# Substitutions in a minibinder against SycN

The target is the type III secretion chaperone SycN from Solirubrobacterales.

Target sequence: MDSTLTAIVHETLTDLGVPLRRVAPGEWGLAVDCAGWPLHVGVALRGGLLRAQAEVVGPGRVDPSALLHRNRLGSLVRFAHTGEGAVWIHGDLPAVAVQEAEIDRLLGLLVEEAAWARYAAGPAPGSADGGASSPA

Starting binder sequence: GFTREEGERLAERVLAAAEEYGLSEEDRARLRELAEDVREAPPERRATYRAHLLNFLNGKLDDKGVAFDDVF

Structure prediction before any mutation:
């Protein structure tokens, strides 16, 4: 674990002023407002990358073809879905590129694209949704 | 929202996946701690603690080359 890089990431995330938890060495959880409810972002220094990911909406809420089409337009971030259909967004930076401005850009893109998907999903169909993937 | 019963089921599935895919004892120990956070979370923290658990697991499965759709 690079302790200098971990400190840069920790300080950058702390300076955002959002709820933040260090869930393991080199791994953080934070919550940012996204299309009216929290996006719970996981950030990790892992495998020579700074990796960010978040569950966006539950299964069946957005057409997978639209997600694929949207991926063509984005930078640094991409949609994926689980086998059960929950939509996730992922983004990465090489560890050598990690600095405050690049972390801010990555997280901004992640939140912006997640908001697009949440707006595309529209109102939740019922109360059976998983917690973080629907409005409160 | 995310219910207590859904949290208990999720925790069980996560720990089963950790065993099935051979995660290290250190990673499994951390997953047990995060899973306990989910089980004991008050209603307002369940979504947050769920996210911490899932994000940690998915990262470790990625390191093993296991796709999301093999587990969830």
């Amino acid at each position: 674990m690079d302790s200098t890089l971990t400190a840069i990431v920790h300080e950058t995330l702390t300076d955002l002023g959002v709820p933040l938890r260090r869930v393991a060495p080199g791994e953080w959880g934070l919550a940012v407002d996204c299309a009216g409810w929290p996006l719970h972002v996981g950030v990790a220094l892992r495998g020579g990358l700074l990796r960010a990911q978040a569950e966006v909406v539950g299964p069946g809420r957005v057409d997978p073809s639209a997600l694929l089409h949207r991926n063509r337009l984005g930078s640094l971030v991409r949609f994926a879905h689980t086998g059960e259909g929950a939509v996730w967004i992922h983004g990465d930076l090489p560890a050598v590129a990690v600095q405050e401005a690049e972390i801010d850009r990555l997280l901004g893109l992640l939140v912006e694209e997640a908001a697009w998907a949440r707006y595309a999903a529209g109102p939740a169909p019922g109360s059976a949704d998983g917690g973080a993937s629907s409005p409160a | 929202g995310f219910t207590r019963e859904e949290g208990e089921r999720l925790a069980e599935r996560v720990l089963a996946a950790a065993e099935e895919y051979g995660l290290s004892e250190e990673d499994r120990a951390r997953l047990r701690e995060l899973a306990e956070d989910v089980r004991e979370a008050p209603p307002e923290r369940r979504a947050t603690y769920r996210a911490h658990l899932l994000n940690f697991l998915n990262g470790k499965l990625d390191d093993k080359g296991v796709a999301f759709d093999d587990v969830f």

All structures and binding effects described here come from computation, not measurement.

## G59F

Against the target, the G59F variant is predicted to perform far better than the starting design. In binder helix 3, glycine offers only a backbone hydrogen bond to target R46. Phenylalanine lies against target E27, G42, V43, A44, R46, R51 and Q53, probably filling space above the small strand residues. This candidate becomes the working design.

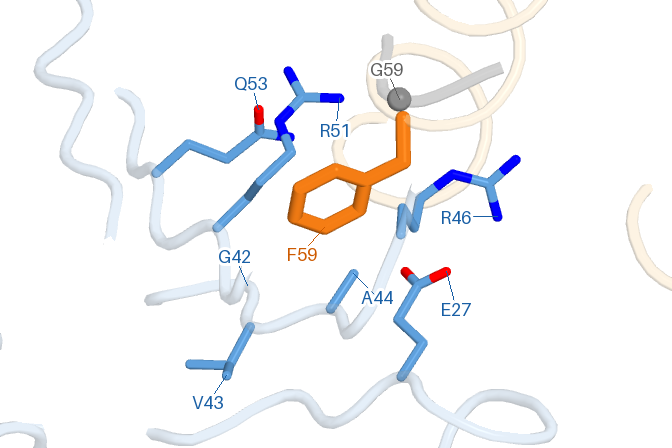
G59F beside target E27, G42, V43, A44, R46, R51 and Q53, with the old residue gray, the new orange and the target's blue. Each close-up shows one of several predicted models, with close polar atoms joined by dashes; some don't hold up in repeat predictions, and the text doesn't count them.

## F56H

Predicted binding after F56H is on par with that of the working design. In helix 3, histidine still packs against target V23 and E27, loses A24, and hydrogen-bonds to E27 through its side chain instead of its backbone. The polar contact may offset the lost packing. The substitution is not kept.

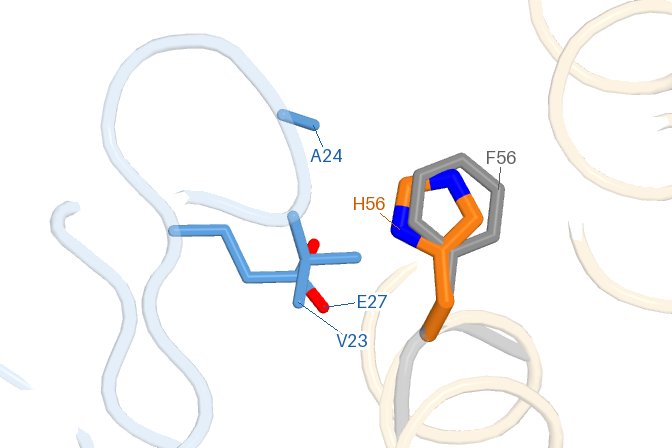
F56H with target V23, A24 and E27.

## G1S/K60D/F72Y

Engineered into the working design, G1S/K60D/F72Y is expected to loosen binding. Binder D60 pairs with target R46 but sits near the like-charged E27. Binder Y72 trades a backbone bond to target E84 for contacts with T82 and W88, while binder S1 only grazes the target. Repulsion may contribute, as may the loss of binder R13's salt bridge to target E84.

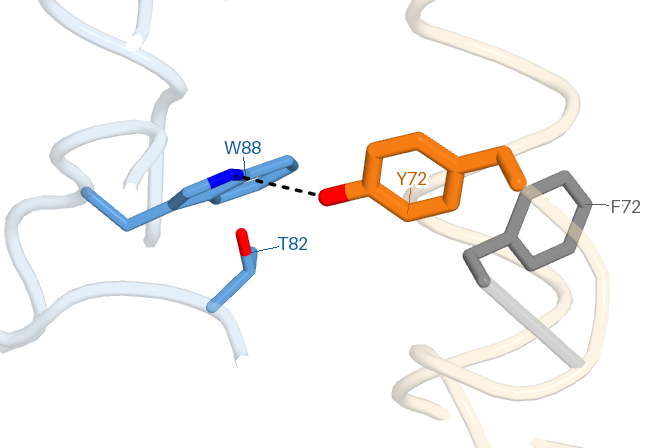
F72Y with target T82 and W88, the old binder overlaid on the new pose.

## N55S/K60A/D63Q

The N55S/K60A/D63Q candidate is predicted to perform worse than the working design. In helix 3, S55 keeps the hydrogen bonds to target Q53 but loses asparagine's packing against G42, Q53 and W88. Binder A60 and Q63 scarcely reach target R46, giving up packing and a salt bridge respectively. Any of these losses could matter.

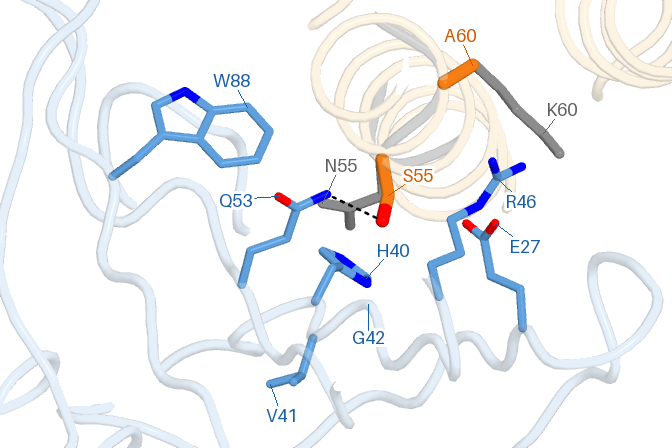
N55S/K60A with target residues including G42, R46, Q53 and W88.

## R30Y/F59L

Modelled binding after R30Y/F59L is far worse than that of the working design. Leucine retains target E27, A44 and R46 but misses G42, V43, R51 and Q53, suggesting that it cannot replace the broad ring. In helix 2, Y30 hydrogen-bonds to target R21 instead of the V23 backbone, and its share of the decline is unresolved.

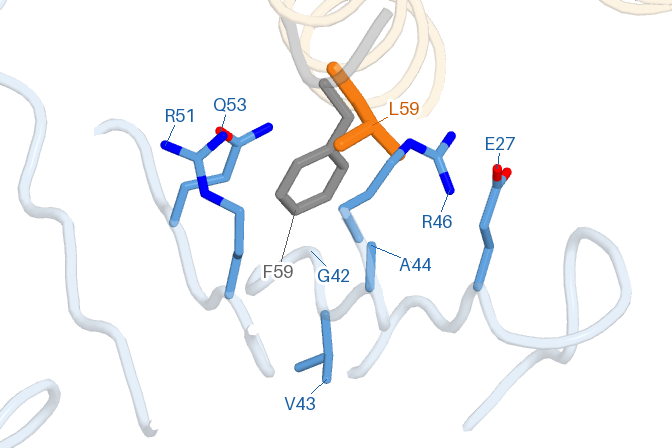
F59L against target E27, G42, V43, A44, R46, R51 and Q53.

## D37E/D69G

Introducing D37E/D69G tightens predicted binding. In helix 2, the longer E37 keeps the salt bridge to target R21. In the binder's C-terminal loop, G69 exchanges packing against target T82 for a backbone hydrogen bond with G83. Extra reach or glycine's flexibility could explain the gain, and both substitutions join the working design.

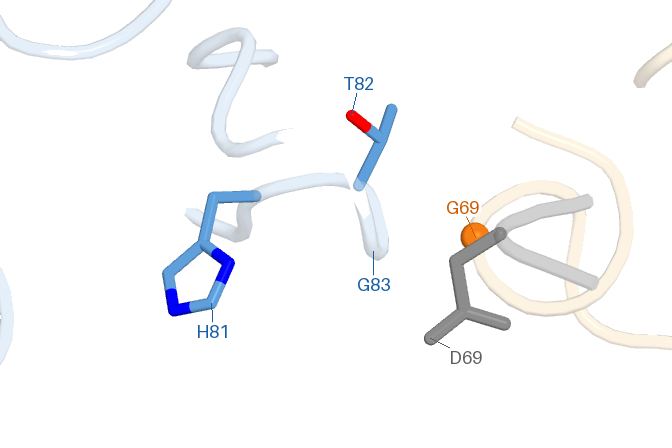
D69G beside target H81, T82 and G83.

## G1M/E37D/G69D

Against the target, G1M/E37D/G69D is computed to perform worse than the working design. Binder D37 still pairs with target R21, while binder D69 returns to target T82 and drops the G83 bond. New packing of binder M1 against target D129 and G130 apparently does not compensate for undoing the previous pair.

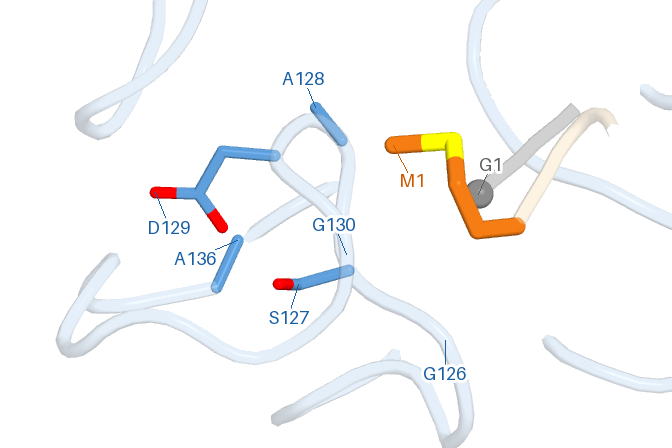
G1M near target residues including D129 and G130.

## F59N/F68Y

Predicted binding after F59N/F68Y is worse than that of the working design. Asparagine hydrogen-bonds to target E27 and Q53 but leaves G42, V43 and A44 without the ring's packing. Binder Y68 rests on target T82 and W88 as phenylalanine does, so position 59 is the likelier cause.

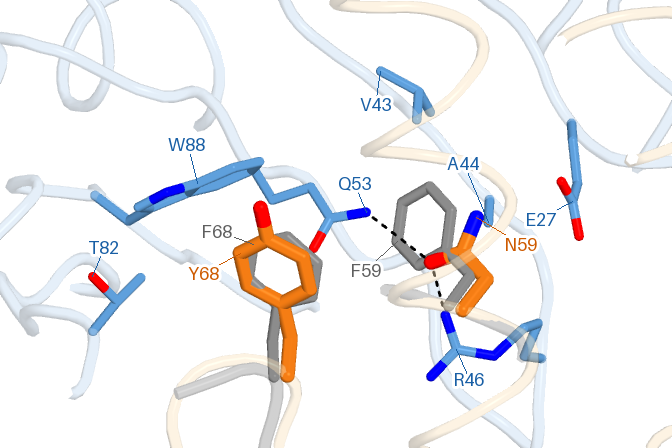
F59N/F68Y with target E27, V43, A44, R46, Q53, T82 and W88.

## F72H

Placed in the working design, F72H is expected to preserve binding. The binder's last residue loses its backbone bond to target E84 and finds no lasting replacement, which suggests that this contact contributes little. The working design keeps F72.

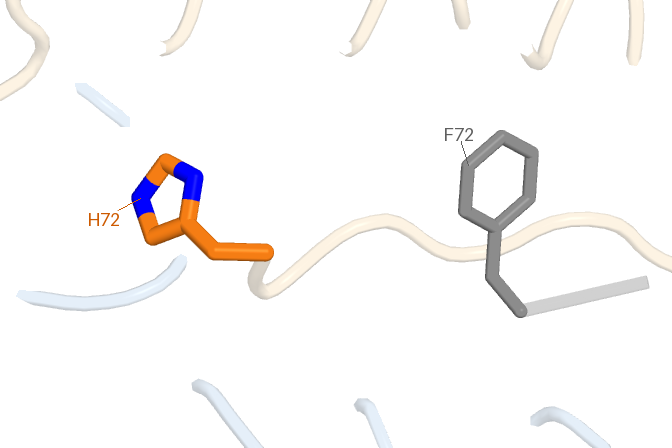
F72H, with the old binder overlaid on the new pose and no target residue near enough to draw.

## E37L

The E37L variant is predicted to perform worse than the working design. Leucine cannot form the salt bridge to target R21, and binder H52 also loses its hydrogen bond to that arginine. As a single substitution, it supports a role for negative charge at this helix 2 position.

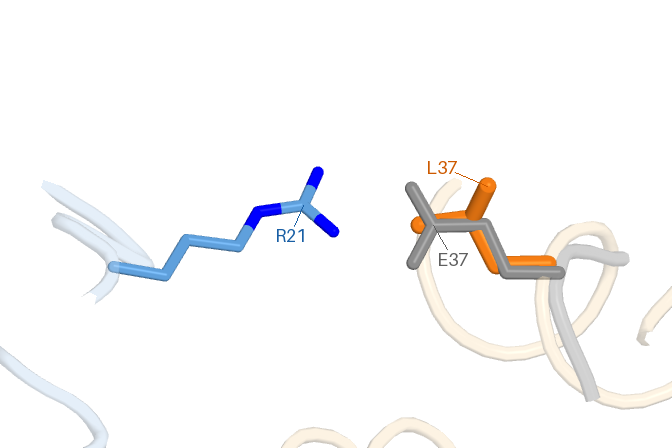
E37L opposite target R21.

## E37D/N55W/K60A

Computed binding after E37D/N55W/K60A is far worse than that of the working design. Binder D37 keeps its salt bridge, and A60 largely withdraws from target R46. Tryptophan spreads over target G29, H40, V41, G42 and W88 but lacks asparagine's side-chain bond to Q53. Its bulk may shift helix 3, since binder F56 also loses packing against target A24.

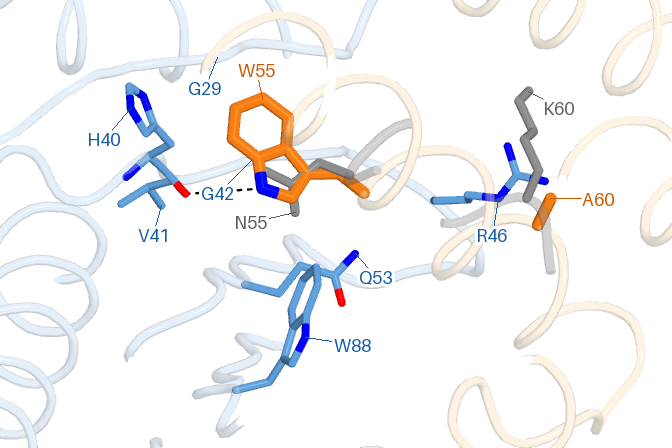
N55W/K60A among target G29, H40, V41, G42, R46, Q53 and W88.

## R50Y/N55R/D62E

Engineered into the working design, R50Y/N55R/D62E is predicted to loosen binding greatly. The original helix 3 residues supply, respectively, a salt bridge to target E55, hydrogen bonds to Q53 and a salt bridge to R51. The candidate cannot be placed reliably on the target, so no new contacts can explain the result.

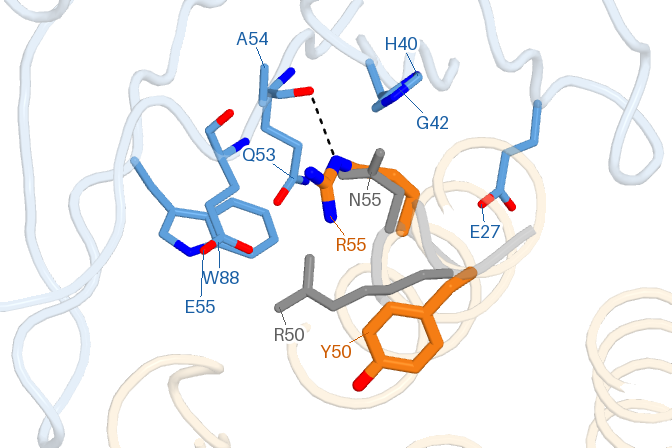
N55R and R50Y with target residues including Q53, E55 and W88.

## F56Y/F59M

Against the target, F56Y/F59M is expected to perform worse than the working design. Tyrosine preserves packing against target A24 and E27 but loses the backbone bond to E27. Methionine reaches target E27, V43, A44 and Q53 while missing G42, R46 and R51, consistent with a flexible chain covering this surface less well than a ring.

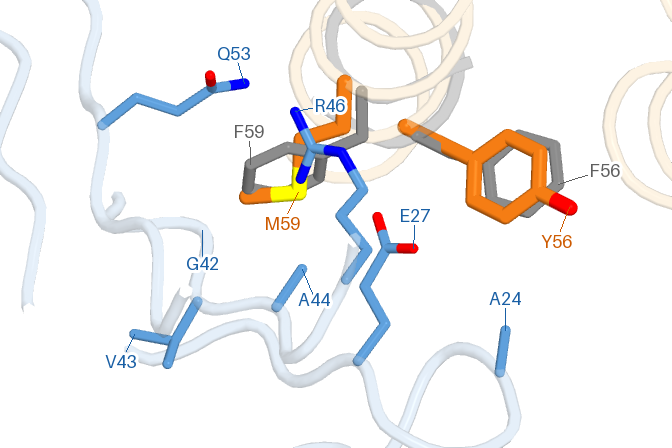
F56Y/F59M with target A24, E27, G42, V43, A44, R46 and Q53.

## R30V/H52E/G69H

Modelled binding after R30V/H52E/G69H is worse than that of the working design. Binder E52 gains a salt bridge to target R21, and binder H69 keeps the backbone bond to target G83 while adding H81, T82, W88 and H90. Valine forfeits arginine's hydrogen bond to the target V23 backbone. With so much gained, the contacts do not clearly explain the decline.

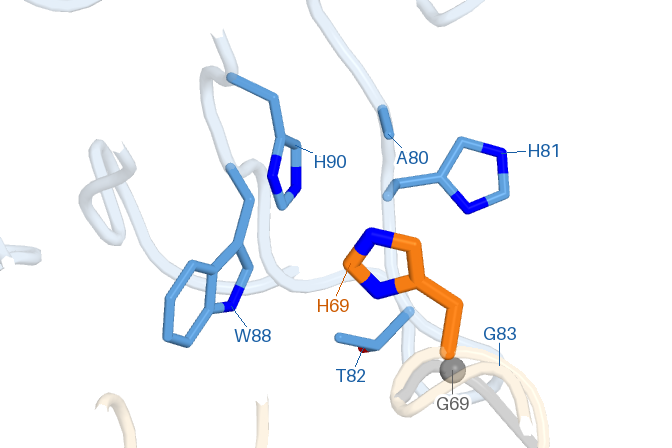
G69H beside target H81, T82, G83, W88 and H90.

## F56H/K60A/F72M

Introducing F56H/K60A/F72M tightens predicted binding, and all three substitutions enter the working design. The binder H56 side chain hydrogen-bonds to target E27, while binder M72 only brushes the target's T82–E84 loop. Alanine removes a positive charge beside target R46, which now pairs with binder D27. Charge relief is plausible but not isolated: K60A also occurs in the weaker candidates that replace binder N55.

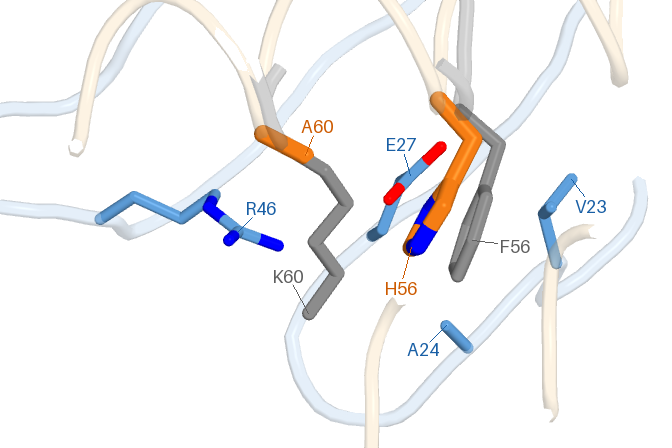
F56H/K60A with target V23, A24, E27 and R46.

## G1F/D27W/M72E

The G1F/D27W/M72E candidate is computed to perform worse than the working design. In helix 2, W27 replaces the salt bridge to target R46 with packing. Binder E72 brings negative charge close to target E84, and binder F1 makes no persistent contact. Either electrostatic change could be responsible.

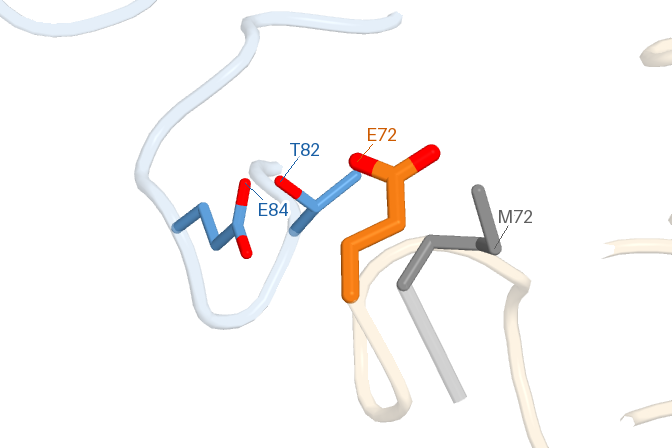
M72E next to target T82 and E84.

## G1D/F59T

Predicted binding after G1D/F59T is worse than that of the working design. Threonine hydrogen-bonds to target Q53 but gives up packing against G42, V43 and R51. Binder D1 has no stable partner, so loss of the ring is the more probable explanation.

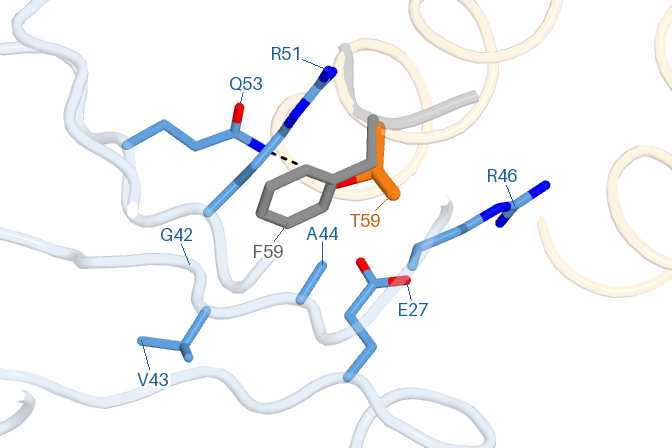
F59T facing target E27, G42, V43, A44, R46, R51 and Q53.

## F2Y/H52Y/D62S

Built into the working design, F2Y/H52Y/D62S is expected to preserve binding. Binder Y52 loses the hydrogen bond to target R21 but extends its packing to G29. Binder S62 holds target R51 by a hydrogen bond instead of a salt bridge, and binder Y2 meets target G130 and G131. Gains and losses may cancel, and the candidate is not adopted.

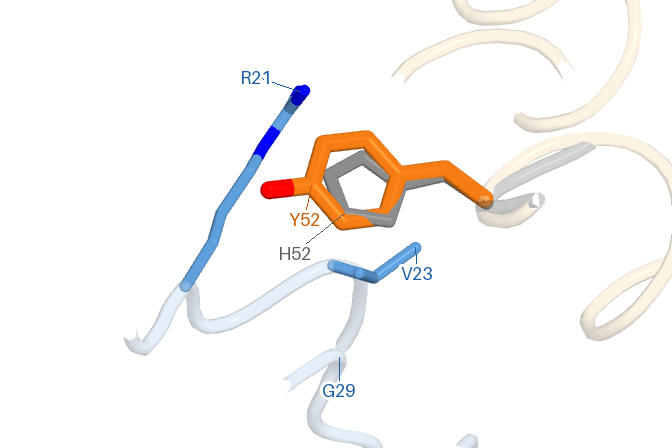
H52Y with target R21, V23 and G29.

## R50V/H56L/N58T

Against the target, R50V/H56L/N58T is predicted to perform worse than the working design. Along helix 3, valine loses the salt bridge to target E55, and leucine hydrogen-bonds to target E27 only through its backbone. Threonine gains a bond to target Q53, but binder N55 loses contacts with target H40 and W88. The losses appear to dominate, though none is isolated.

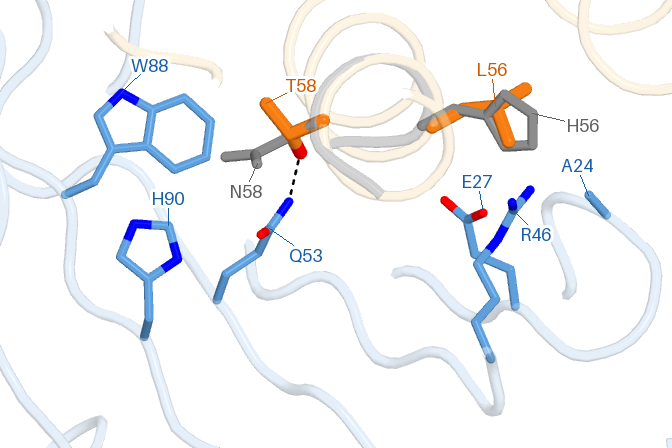
H56L/N58T with target residues including E27, Q53 and W88.

## Final design and target preferences

The best design carries D37E/F56H/G59F/K60A/D69G/F72M. It is predicted to bind far better than the start, with a confidently modelled interface.

Final sequence: GFTREEGERLAERVLAAAEEYGLSEEDRARLRELAEEVREAPPERRATYRAHLLNHLNFALDDKGVAFGDVM

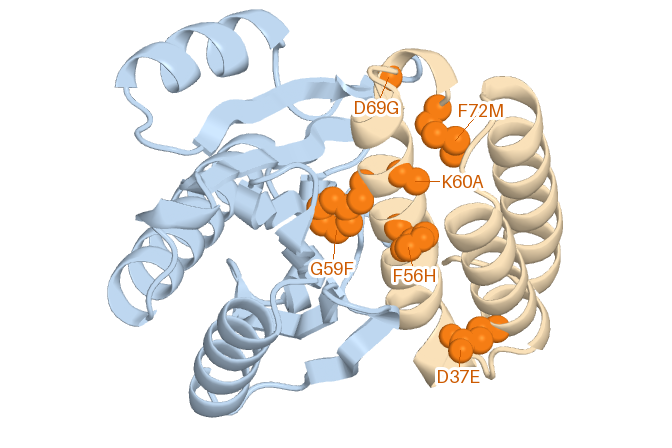
The final complex, with the target pale blue, the binder pale orange and side chains that differ from the start as orange spheres.

The predictions favor a binder that lays helix 3 across the target's strands, with phenylalanine at position 59 over target G42–A44 and asparagine at 55 bonding to target Q53. Every candidate replacing either residue fares worse, although each carries other substitutions too. Binder position 56 accepts phenylalanine or histidine.

Around this center, the predictions favor complementary charges: binder E37 with target R21, binder D27 and D63 with target R46, and binder R50 with target E55. Binder D62 pairs with target R51, though serine is tolerated in one combination. In the binder's C-terminal loop, aromatic F68 covers target T82 and W88, and the backbone at position 69 bonds to target G83.

The models argue against smaller or nonaromatic residues at binder position 59, shorter or bulkier ones at 55, leucine at 37, and acidic groups placed beside target E27 or E84. Extra contacts at the binder's termini bring no evident predicted benefit.